# Reading a Binding Interface, One Mutation at a Time

Target F81 is where this interface converges: in the starting model, W50 and I108 of the antibody's heavy chain and M100 of its light chain all rest against it. The target is a beta-lactamase from Campylobacter sputorum. The binder is an antibody Fv, with its heavy variable domain called HC and its light one LC. Residues are numbered sequentially along each chain.

Nobody has measured binding here; every structure and every effect below comes from a prediction model.

Target sequence: MLKKLFLFILFFCFSFGEELEEYISKCNNGDAKACLEAGVFYDSKEKDIIKRRELQKPLFQKGCDLGNGMSCLNLHSIYVFENKFIEALQYLKTGCENLNHPTSCQQLGLAYKMGDYGLNKDIKKAKFYYKKACKLGLQLSCNYAKEL

Starting design: VH: QVQLVQSGGEVKKPGASVKVSCKASGYTFTNDLISWVRQAPGQGLEWMGWILMGADLDNYEQKFQGRVTMTTDTSTGTAYMELRSLTSDDTAVYYCARGLRKPGKRDINAVMAVWGQGTTVTVSS VL: DIQLTQSPDSLAVSLGERATINCKSSQSIYDDYKKKNLLAWYQQKPGQPPKLLIYWASTRASGVPDRFSGSGSGTDFTLTISSLQAEDVAVYYCQQGYRMRITFGGGTKVDIK

The predicted pose of the binder on its target:
Amino acid sequence: MLKKLFLFILFFCFSFGEELEEYISKCNNGDAKACLEAGVFYDSKEKDIIKRRELQKPLFQKGCDLGNGMSCLNLHSIYVFENKFIEALQYLKTGCENLNHPTSCQQLGLAYKMGDYGLNKDIKKAKFYYKKACKLGLQLSCNYAKEL
Amino acid sequence: QVQLVQSGGEVKKPGASVKVSCKASGYTFTNDLISWVRQAPGQGLEWMGWILMGADLDNYEQKFQGRVTMTTDTSTGTAYMELRSLTSDDTAVYYCARGLRKPGKRDINAVMAVWGQGTTVTVSS
Amino acid sequence: DIQLTQSPDSLAVSLGERATINCKSSQSIYDDYKKKNLLAWYQQKPGQPPKLLIYWASTRASGVPDRFSGSGSGTDFTLTISSLQAEDVAVYYCQQGYRMRITFGGGTKVDIK
Repeated sequence: MLKKLFLFILFFCFSFGEELEEYISKCNNGDAKACLEAGVFYDSKEKDIIKRRELQKPLFQKGCDLGNGMSCLNLHSIYVFENKFIEALQYLKTGCENLNHPTSCQQLGLAYKMGDYGLNKDIKKAKFYYKKACKLGLQLSCNYAKEL
Repeated sequence: QVQLVQSGGEVKKPGASVKVSCKASGYTFTNDLISWVRQAPGQGLEWMGWILMGADLDNYEQKFQGRVTMTTDTSTGTAYMELRSLTSDDTAVYYCARGLRKPGKRDINAVMAVWGQGTTVTVSS
Repeated sequence: DIQLTQSPDSLAVSLGERATINCKSSQSIYDDYKKKNLLAWYQQKPGQPPKLLIYWASTRASGVPDRFSGSGSGTDFTLTISSLQAEDVAVYYCQQGYRMRITFGGGTKVDIK
């Protein structure tokens, strides 16, 4: 009984580390979603949020470069935490404009509505990006566009 | 004016799980920091964690690591908190709260400007 | 994590008199990027969710009466109610958010003397 419990604990720890290494390996081999999953593993693994974000950045960067829109959005959010608004806006635009990521488009619409990232408020552009997010499947963005 | 509307109260047995929802009514529930806070009867406020609405970024209080999962659904503007392996010590009112939003400057912050009405979870044998 | 110590645990004050609540953090909570002390004050009445009063140590939230004010910096912070009203009977909590890790003070119950 004690041997089986010890082996279970050992297998759990090994399986967790093996799972992360598998995602990183797939990421390095061009699997964009694996890059996202590898980065997300650090949410539970690293308690220091500054160190955690530094570990996540290269993984989300690679996922974004490989075409994963959520990786672009997560990277944008990390740059917002760091007050790097030029970089944050670049990745938000990449997610929406290059990768047609619905949530990135919705947030870009909000950014033009509010004048975030150093943008001038532009309700016409805000409506445009909300409509794009709507067409990409975000029903709330359809409502946001109508309210403008 | 943004309001946060939470799911109704629940009675659970020890060992069960509970999933509380928190939905914004009103404008713009995108990339907001959503905190979860609980309060046991007669006790103070206890922070459980936060999640960034629409992103895969979160931060849990250490005592809840492994038992809590916070998620969001951008299509409905809803945040969720699931607490597993409940004990009687988890009997509390559970609140969601949204960060302060200021136009013209992007800021992700821990100020809890808007609170949900609370969800009472009772864990009894 | 940063600990917040509120004092006193309870306070009885006559109507119209000044109430003073202290909150001490175990380390500085000044954020160099935001240029703010990341301290907030909340009021909670029985059966209600907390309500934001003060954020960034001294900024009054919208709709909060002028009799509520916050002050302090670094590690020492104060909530002042300049002229206590009957509706101010509540529990008051301080909260810090330095580096996006949140803690609350233990609370201060304010009653009418």

Around F81, the starting model places HC D56 beside target V40 and N74, HC D58 near target D43, and HC R106 against target V80, D116 and Y117. This design is the first template. A variant predicted to bind better replaces it; otherwise the template stays.

## The heavy-chain loops

### Trial 1

Problem: Three HC mutations arrive together: Y to K at position 27 (CDR-H1), L to V at position 57 (CDR-H2) and G to F at position 104 (CDR-H3). Pick the right word for the variant's predicted binding: stronger or weaker?

Solution: Weaker, by a large predicted margin; the template stays. In the template, Y27 grazes target K113 and Y144, L57 lies against R53 and F60, and G104 shares a backbone-to-backbone hydrogen bond with M114. The model cannot place the variant reliably, so its new contacts are unreadable. K27 may suffer from sitting near K113, another positive charge, but the trial does not separate the three.

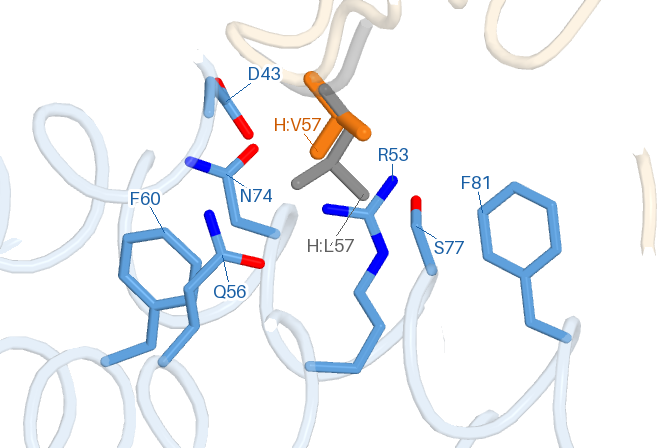
HC L to V at position 57, laid onto the earlier design's pose, with the old side chain gray, the new one orange and target residues including R53 and F60 blue. Dashes in these pictures mark polar contacts in a single prediction; the discussion ignores those that don't recur across predictions.

### Trial 2

Problem: HC takes G to M at position 54, D to F at position 56 (both CDR-H2) and R to K at position 101 (CDR-H3). Can this variant out-bind the template in the prediction?

Solution: No, it is predicted to fall short, and the template stays. M54 settles on target T103, where G54 only brushed M70, L73 and T103. F56 keeps its contact with V40 and its backbone hydrogen bond to N74. K101 loses R101's light touch on L110. Elsewhere, R106 gains a salt bridge with D116, but P103 leaves M114 and T30 trades Q106 and Q107 for L110. Gains and losses are mixed, and the contacts do not settle the cause.

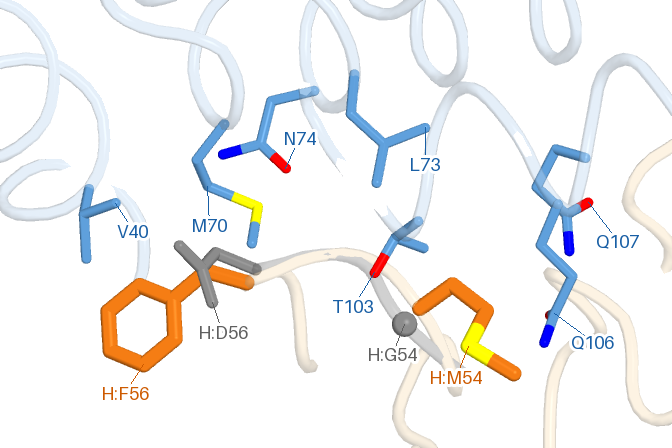
HC D to F at position 56 and G to M at position 54, with target residues including V40, N74 and T103.

### Trial 3

Problem: HC carries Y to L at position 27, N to Q at position 59 (CDR-H2) and R to K at position 101. How does this set change predicted affinity for the target?

Solution: It probably lowers it, and by a lot; the template stays. Before the change, Y27 grazes target K113 and Y144, N59 brushes I49 and R52, and R101 lightly touches L110. The variant has no dependable predicted placement, so what replaces these contacts is unknown. Q59 is longer than N59 and may fit less well near R52, though its partners could equally be to blame.

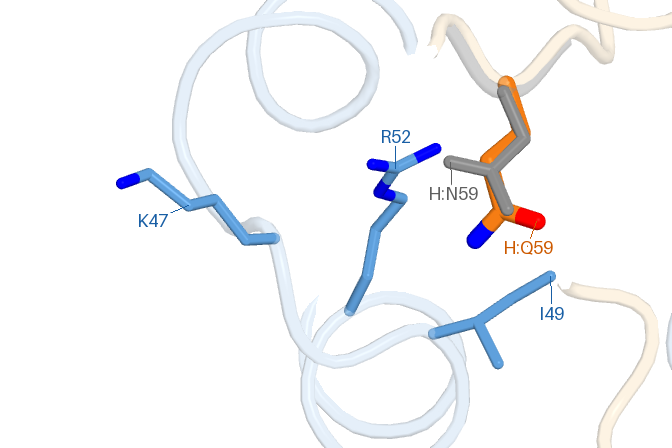
HC N to Q at position 59, laid onto the earlier design's pose, with target K47, I49 and R52.

### Trial 4

Problem: HC changes D to E at position 56, D to A at position 58 (CDR-H2) and P to K at position 103 (CDR-H3). What does the set do to predicted binding?

Solution: Nothing notable; predicted binding holds steady, and the template stays. E56 moves from target V40 to M70 while keeping the backbone hydrogen bond to N74. A58 removes a negative charge that sat close to D43, and its backbone now bonds to both D43 and R52. K103 merely skims M114, where P103 rested firmly. Relief from the D58–D43 like charge may offset that weaker contact.

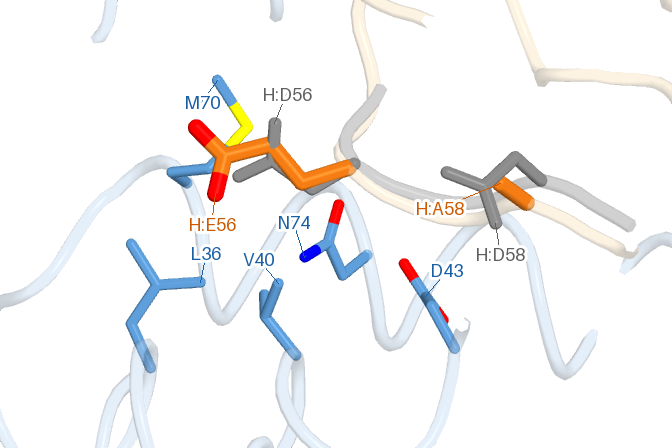
HC D to E at position 56 and D to A at position 58, with target residues including V40, D43, M70 and N74.

## The light-chain side

### Trial 5

Problem: One LC mutation stands alone: K to Q at position 34, in CDR-L1. Does it confer improved predicted recognition of the target?

Solution: No, predicted recognition worsens greatly, and the template stays. K34 has no steady contact with the target, and the model finds no reliable placement for the Q34 variant. The contacts therefore offer no explanation. The loss does belong to this mutation, since nothing else changes.

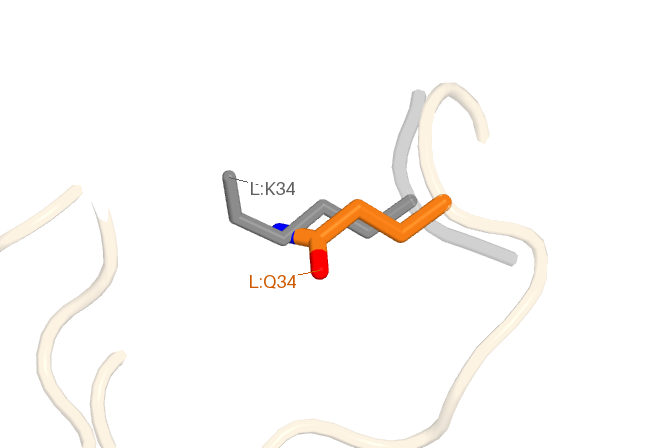
LC K to Q at position 34, with no target residue close enough to be drawn.

### Trial 6

Problem: HC takes Y to S at position 27 and K to A at position 105 (CDR-H3), while LC takes M to F at position 100 (CDR-L3). Pick the right word for the variant's predicted binding: stronger or weaker?

Solution: Stronger, by a plain predicted margin; all three mutations enter the template. LC F100 stays on target F81 but gives up I49, which M100 also touched. S27 loses even Y27's slight contact with K113 and Y144, A105 still grazes D116, and HC T28 comes away from L110. An aromatic ring may suit F81, itself aromatic, but the credit is shared among three mutations.

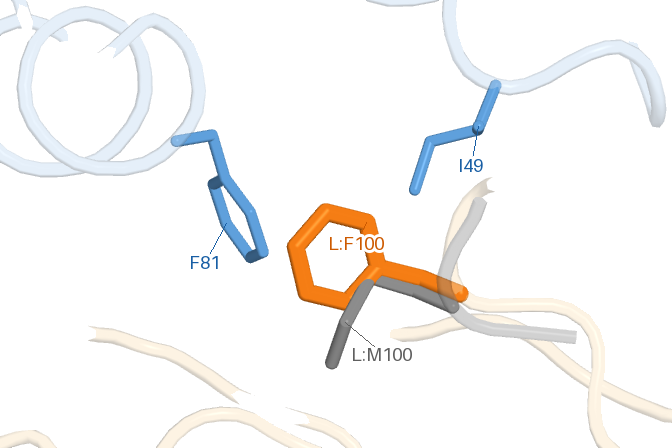
LC M to F at position 100, with target I49 and F81.

## CDR-H2 near R52, and the end of CDR-H3

### Trial 7

Problem: HC changes N to D at position 59, and nothing else. Can this variant out-bind the template in the prediction?

Solution: Yes, it can, by a large predicted margin, and D59 joins the template. N59 makes a hydrogen bond to target R52; D59 makes a salt bridge with the same residue. The likely reason is charge: an acid faces a positively charged arginine. HC T30 loses its contact with Q107, yet the prediction still improves strongly.

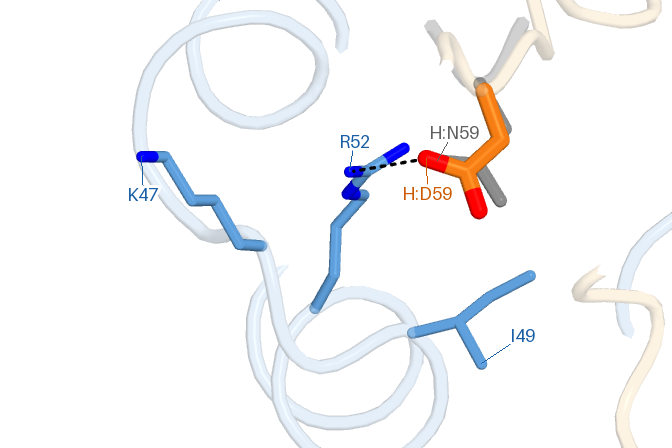
HC N to D at position 59, with target K47, I49 and R52.

### Trial 8

Problem: HC takes M to L at position 112, late in CDR-H3. How does this change predicted affinity for the target?

Solution: It probably leaves it unchanged, and the template stays. Neither M112 nor L112 holds a steady contact with the target. HC T74 loses a hydrogen bond to target T103, with no clear predicted cost. Both side chains are nonpolar and similar in size, which fits the flat result.

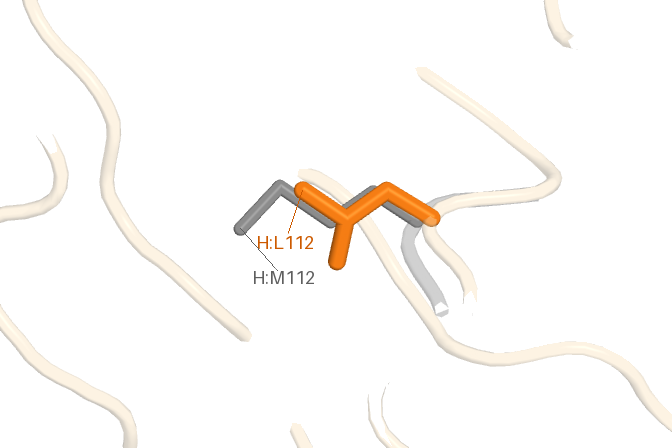
HC M to L at position 112, with no target residue close enough to be drawn.

## Around Y144, T103 and F81

### Trial 9

Problem: HC combines S to N at position 27, G to F at position 54 and D to L at position 107 (CDR-H3). What does the set do to predicted binding?

Solution: It weakens predicted binding, and the template stays. Each new side chain gains contact: N27 on target Y144, F54 on T103, and L107 on D116 and Y117. HC L33 also reaches F81, and N31 hydrogen-bonds to S77. Against that, R106 loses D116 and T74 loses its hydrogen bond to T103. Nonpolar L107 may be a poor neighbor for charged D116, but the three mutations are not separated.

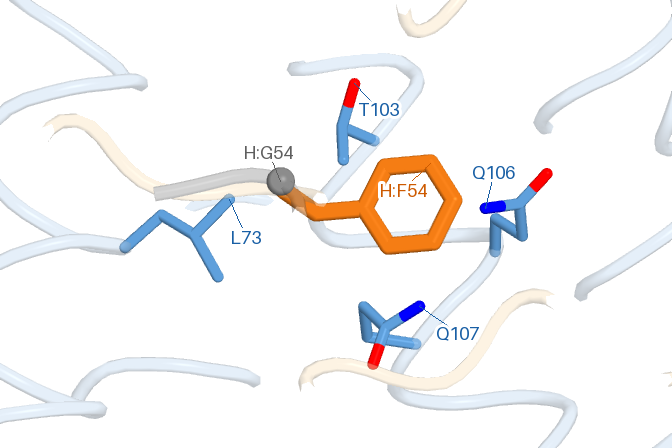
HC G to F at position 54, with target residues including L73, T103 and Q107.

### Trial 10

Problem: HC changes S to Y at position 27, alone. Does it confer improved predicted recognition of the target?

Solution: No, predicted recognition worsens, and S27 stays in the template. Both side chains only graze target K113 and Y144. N31 gains a hydrogen bond to S77, while T74 loses one to T103. These contacts do not explain the drop; perhaps the bulkier tyrosine simply fits less well.

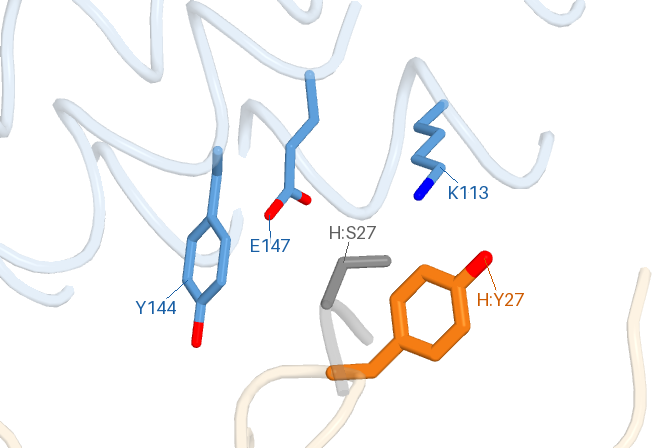
HC S to Y at position 27, with target K113, Y144 and E147.

### Trial 11

Problem: HC takes L to I at position 52, in CDR-H2. Pick the right word for the variant's predicted binding: stronger or weaker?

Solution: Weaker, plainly so in the prediction; the template stays. L52 brushes target S77 and F81, whereas I52 sits more firmly on F81. The closer contact does not bring better predicted binding, and the contacts do not say why. Leucine and isoleucine are equally greasy but differ in shape, which may matter here.

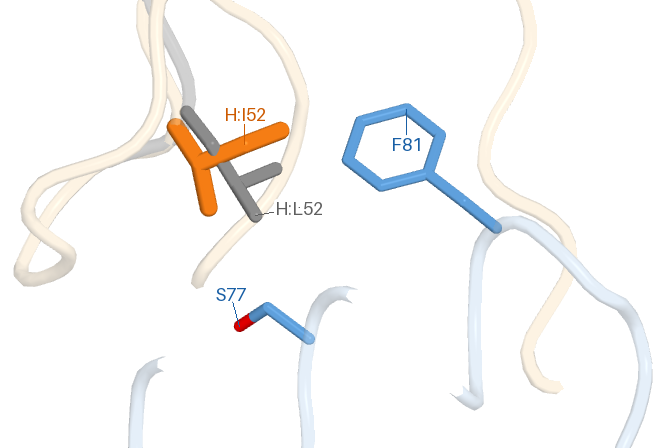
HC L to I at position 52, with target S77 and F81.

## CDR-H3 against M114 and D116

### Trial 12

Problem: HC combines K to F at position 102, G to Y at position 104 and R to W at position 106, all in CDR-H3. Can this variant out-bind the template in the prediction?

Solution: No, it falls far short in the prediction, and the template stays. Position 102 has no steady contact before or after. Y104 loses G104's backbone-to-backbone hydrogen bond with target M114, and neighboring P103 leaves M114 too. W106 keeps D116 and Y117 but swaps V80 for F85. Losing the hold on M114 probably hurts, though W106 also gives up arginine's positive charge beside D116.

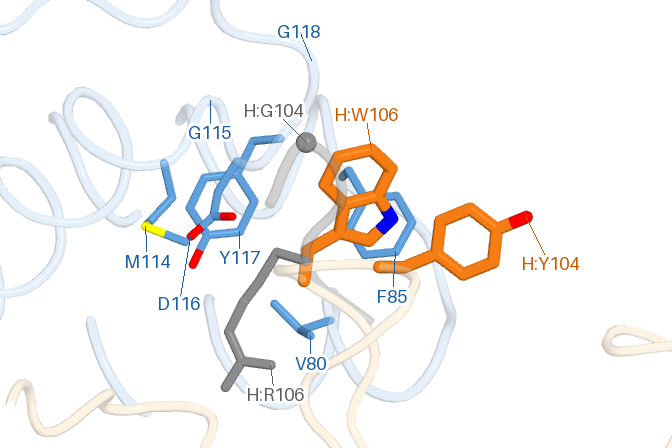
HC R to W at position 106 and G to Y at position 104, with target residues including V80, F85, M114, D116 and Y117.

## Both chains at the rim

### Trial 13

Problem: HC takes S to L at position 27 and T to R at position 28 (CDR-H1), while LC takes Y to F at position 33 (CDR-L1). How does the set change predicted affinity for the target?

Solution: It probably lowers it, and the template stays. R28 gains a salt bridge with target E147 and rests on Y144, but it also brings a positive charge close to K113. L27 has no steady contact, and LC F33 only skims N83, which Y33 held more closely. P103 and G104 both lose M114. The repulsion from K113 may cancel part of the new salt bridge's benefit.

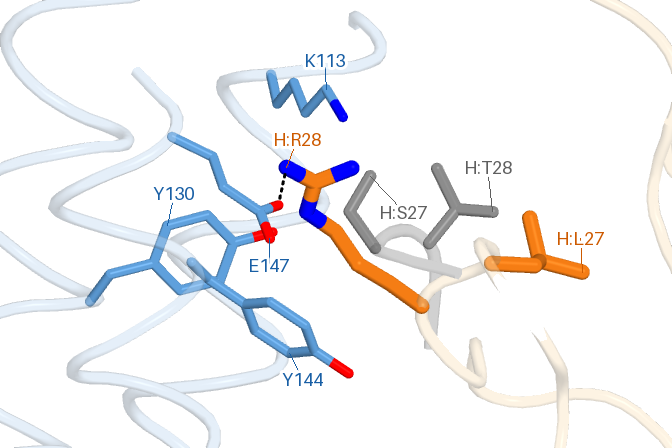
HC T to R at position 28 and S to L at position 27, with target residues including K113, Y144 and E147.

### Trial 14

Problem: HC changes F to S at position 29 (CDR-H1), A to T at position 55 (CDR-H2) and D to E at position 107. What does the set do to predicted binding?

Solution: It strengthens predicted binding, and all three mutations enter the template. T55 rests on target L73, where A55 only grazed M70, N74 and S77. Position 29 has no steady contact either way, and E107 keeps D107's light touch on N83 and F85. L33 now reaches F81, D56 lies against N74 and D59 against I49, while T74 loses its bond to T103. Threonine's extra size may help it reach L73, but the gain belongs to the set.

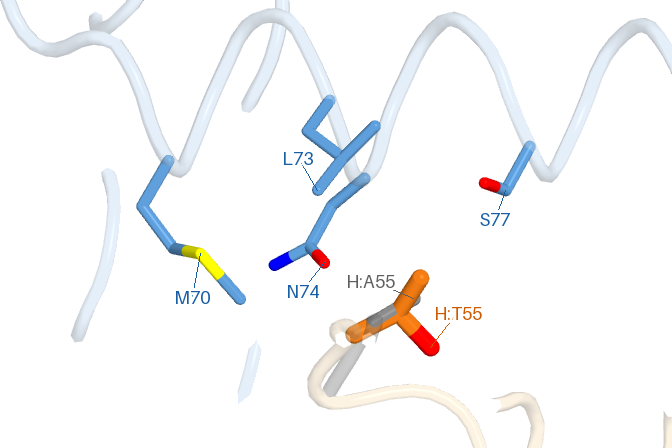
HC A to T at position 55, with target M70, L73, N74 and S77.

### Trial 15

Problem: HC takes G to R at position 54 and D to N at position 56, while LC takes R to K at position 99 (CDR-L3). Does the set confer improved predicted recognition of the target?

Solution: No, predicted recognition worsens greatly, and the template stays. G54 brushes target M70, L73 and T103; D56 lies on V40 and N74 and hydrogen-bonds to N74; LC R99 rests on I50. The model cannot place the variant with confidence, so the fate of these contacts is unknown. A large side chain at 54 may crowd the site, but the trial does not isolate it.

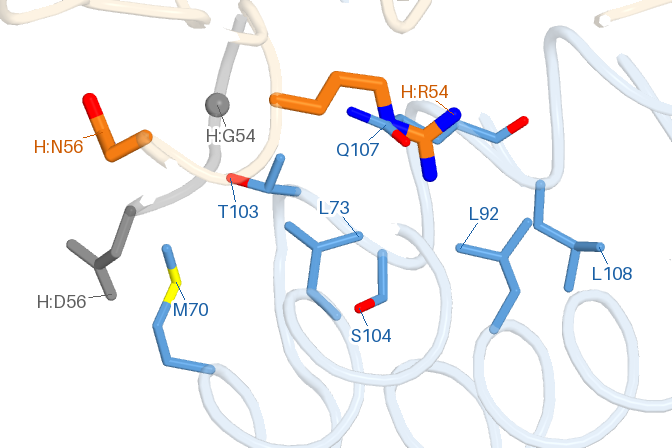
HC G to R at position 54 and D to N at position 56, laid onto the earlier design's pose, with target residues including M70, L73, T103 and Q107.

## What this target wants from a binder

The best design overall is the trial 14 variant, predicted to bind far better than the start. It carries Y27S, F29S, A55T, N59D, K105A and D107E in HC, and M100F in LC.

Final design: VH: QVQLVQSGGEVKKPGASVKVSCKASGSTSTNDLISWVRQAPGQGLEWMGWILMGTDLDDYEQKFQGRVTMTTDTSTGTAYMELRSLTSDDTAVYYCARGLRKPGAREINAVMAVWGQGTTVTVSS VL: DIQLTQSPDSLAVSLGERATINCKSSQSIYDDYKKKNLLAWYQQKPGQPPKLLIYWASTRASGVPDRFSGSGSGTDFTLTISSLQAEDVAVYYCQQGYRFRITFGGGTKVDIK

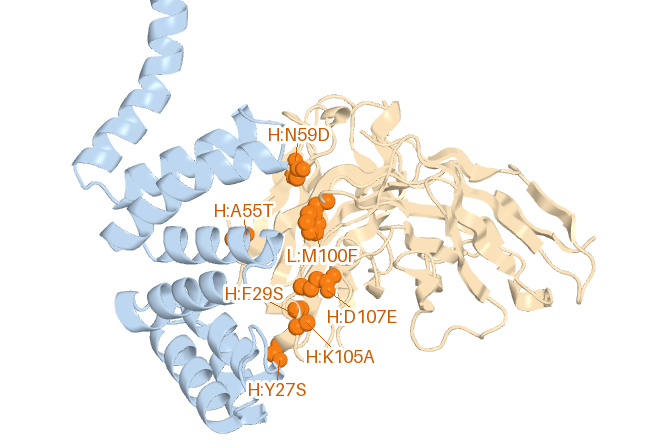
The whole final complex, with the target pale blue, the binder pale orange and the side chains that differ from the start shown as orange spheres.

The predictions favor a nonpolar, largely aromatic cluster on target F81: W50, L33, L52 and I108 from HC, with F100 from LC. At position 52, leucine is preferred to isoleucine.

The clearest single lesson is charge at HC position 59, where an acid pairs with target R52. HC R106 suits the stretch from V80 to D116 and Y117, and R101 also forms a salt bridge with D116 in the final model.

Small residues look best at two places. At HC 27, serine beats tyrosine directly, and the sets carrying lysine, leucine or asparagine all lose. At HC 54, every set that replaces glycine loses, whether with methionine, phenylalanine or arginine. Glycine at 104 also looks worth keeping for its backbone bond to M114, since both sets with an aromatic there lose heavily.

Some advice stays tentative. D56 anchors to N74, and glutamate appears tolerable in a set that breaks even, while the sets with phenylalanine or asparagine lose. T55 and LC F100 come from winning sets, so their own shares are unknown. The predictions advise against adding positive charge near K113, and against changing LC K34 to glutamine, even though K34 touches nothing on the target.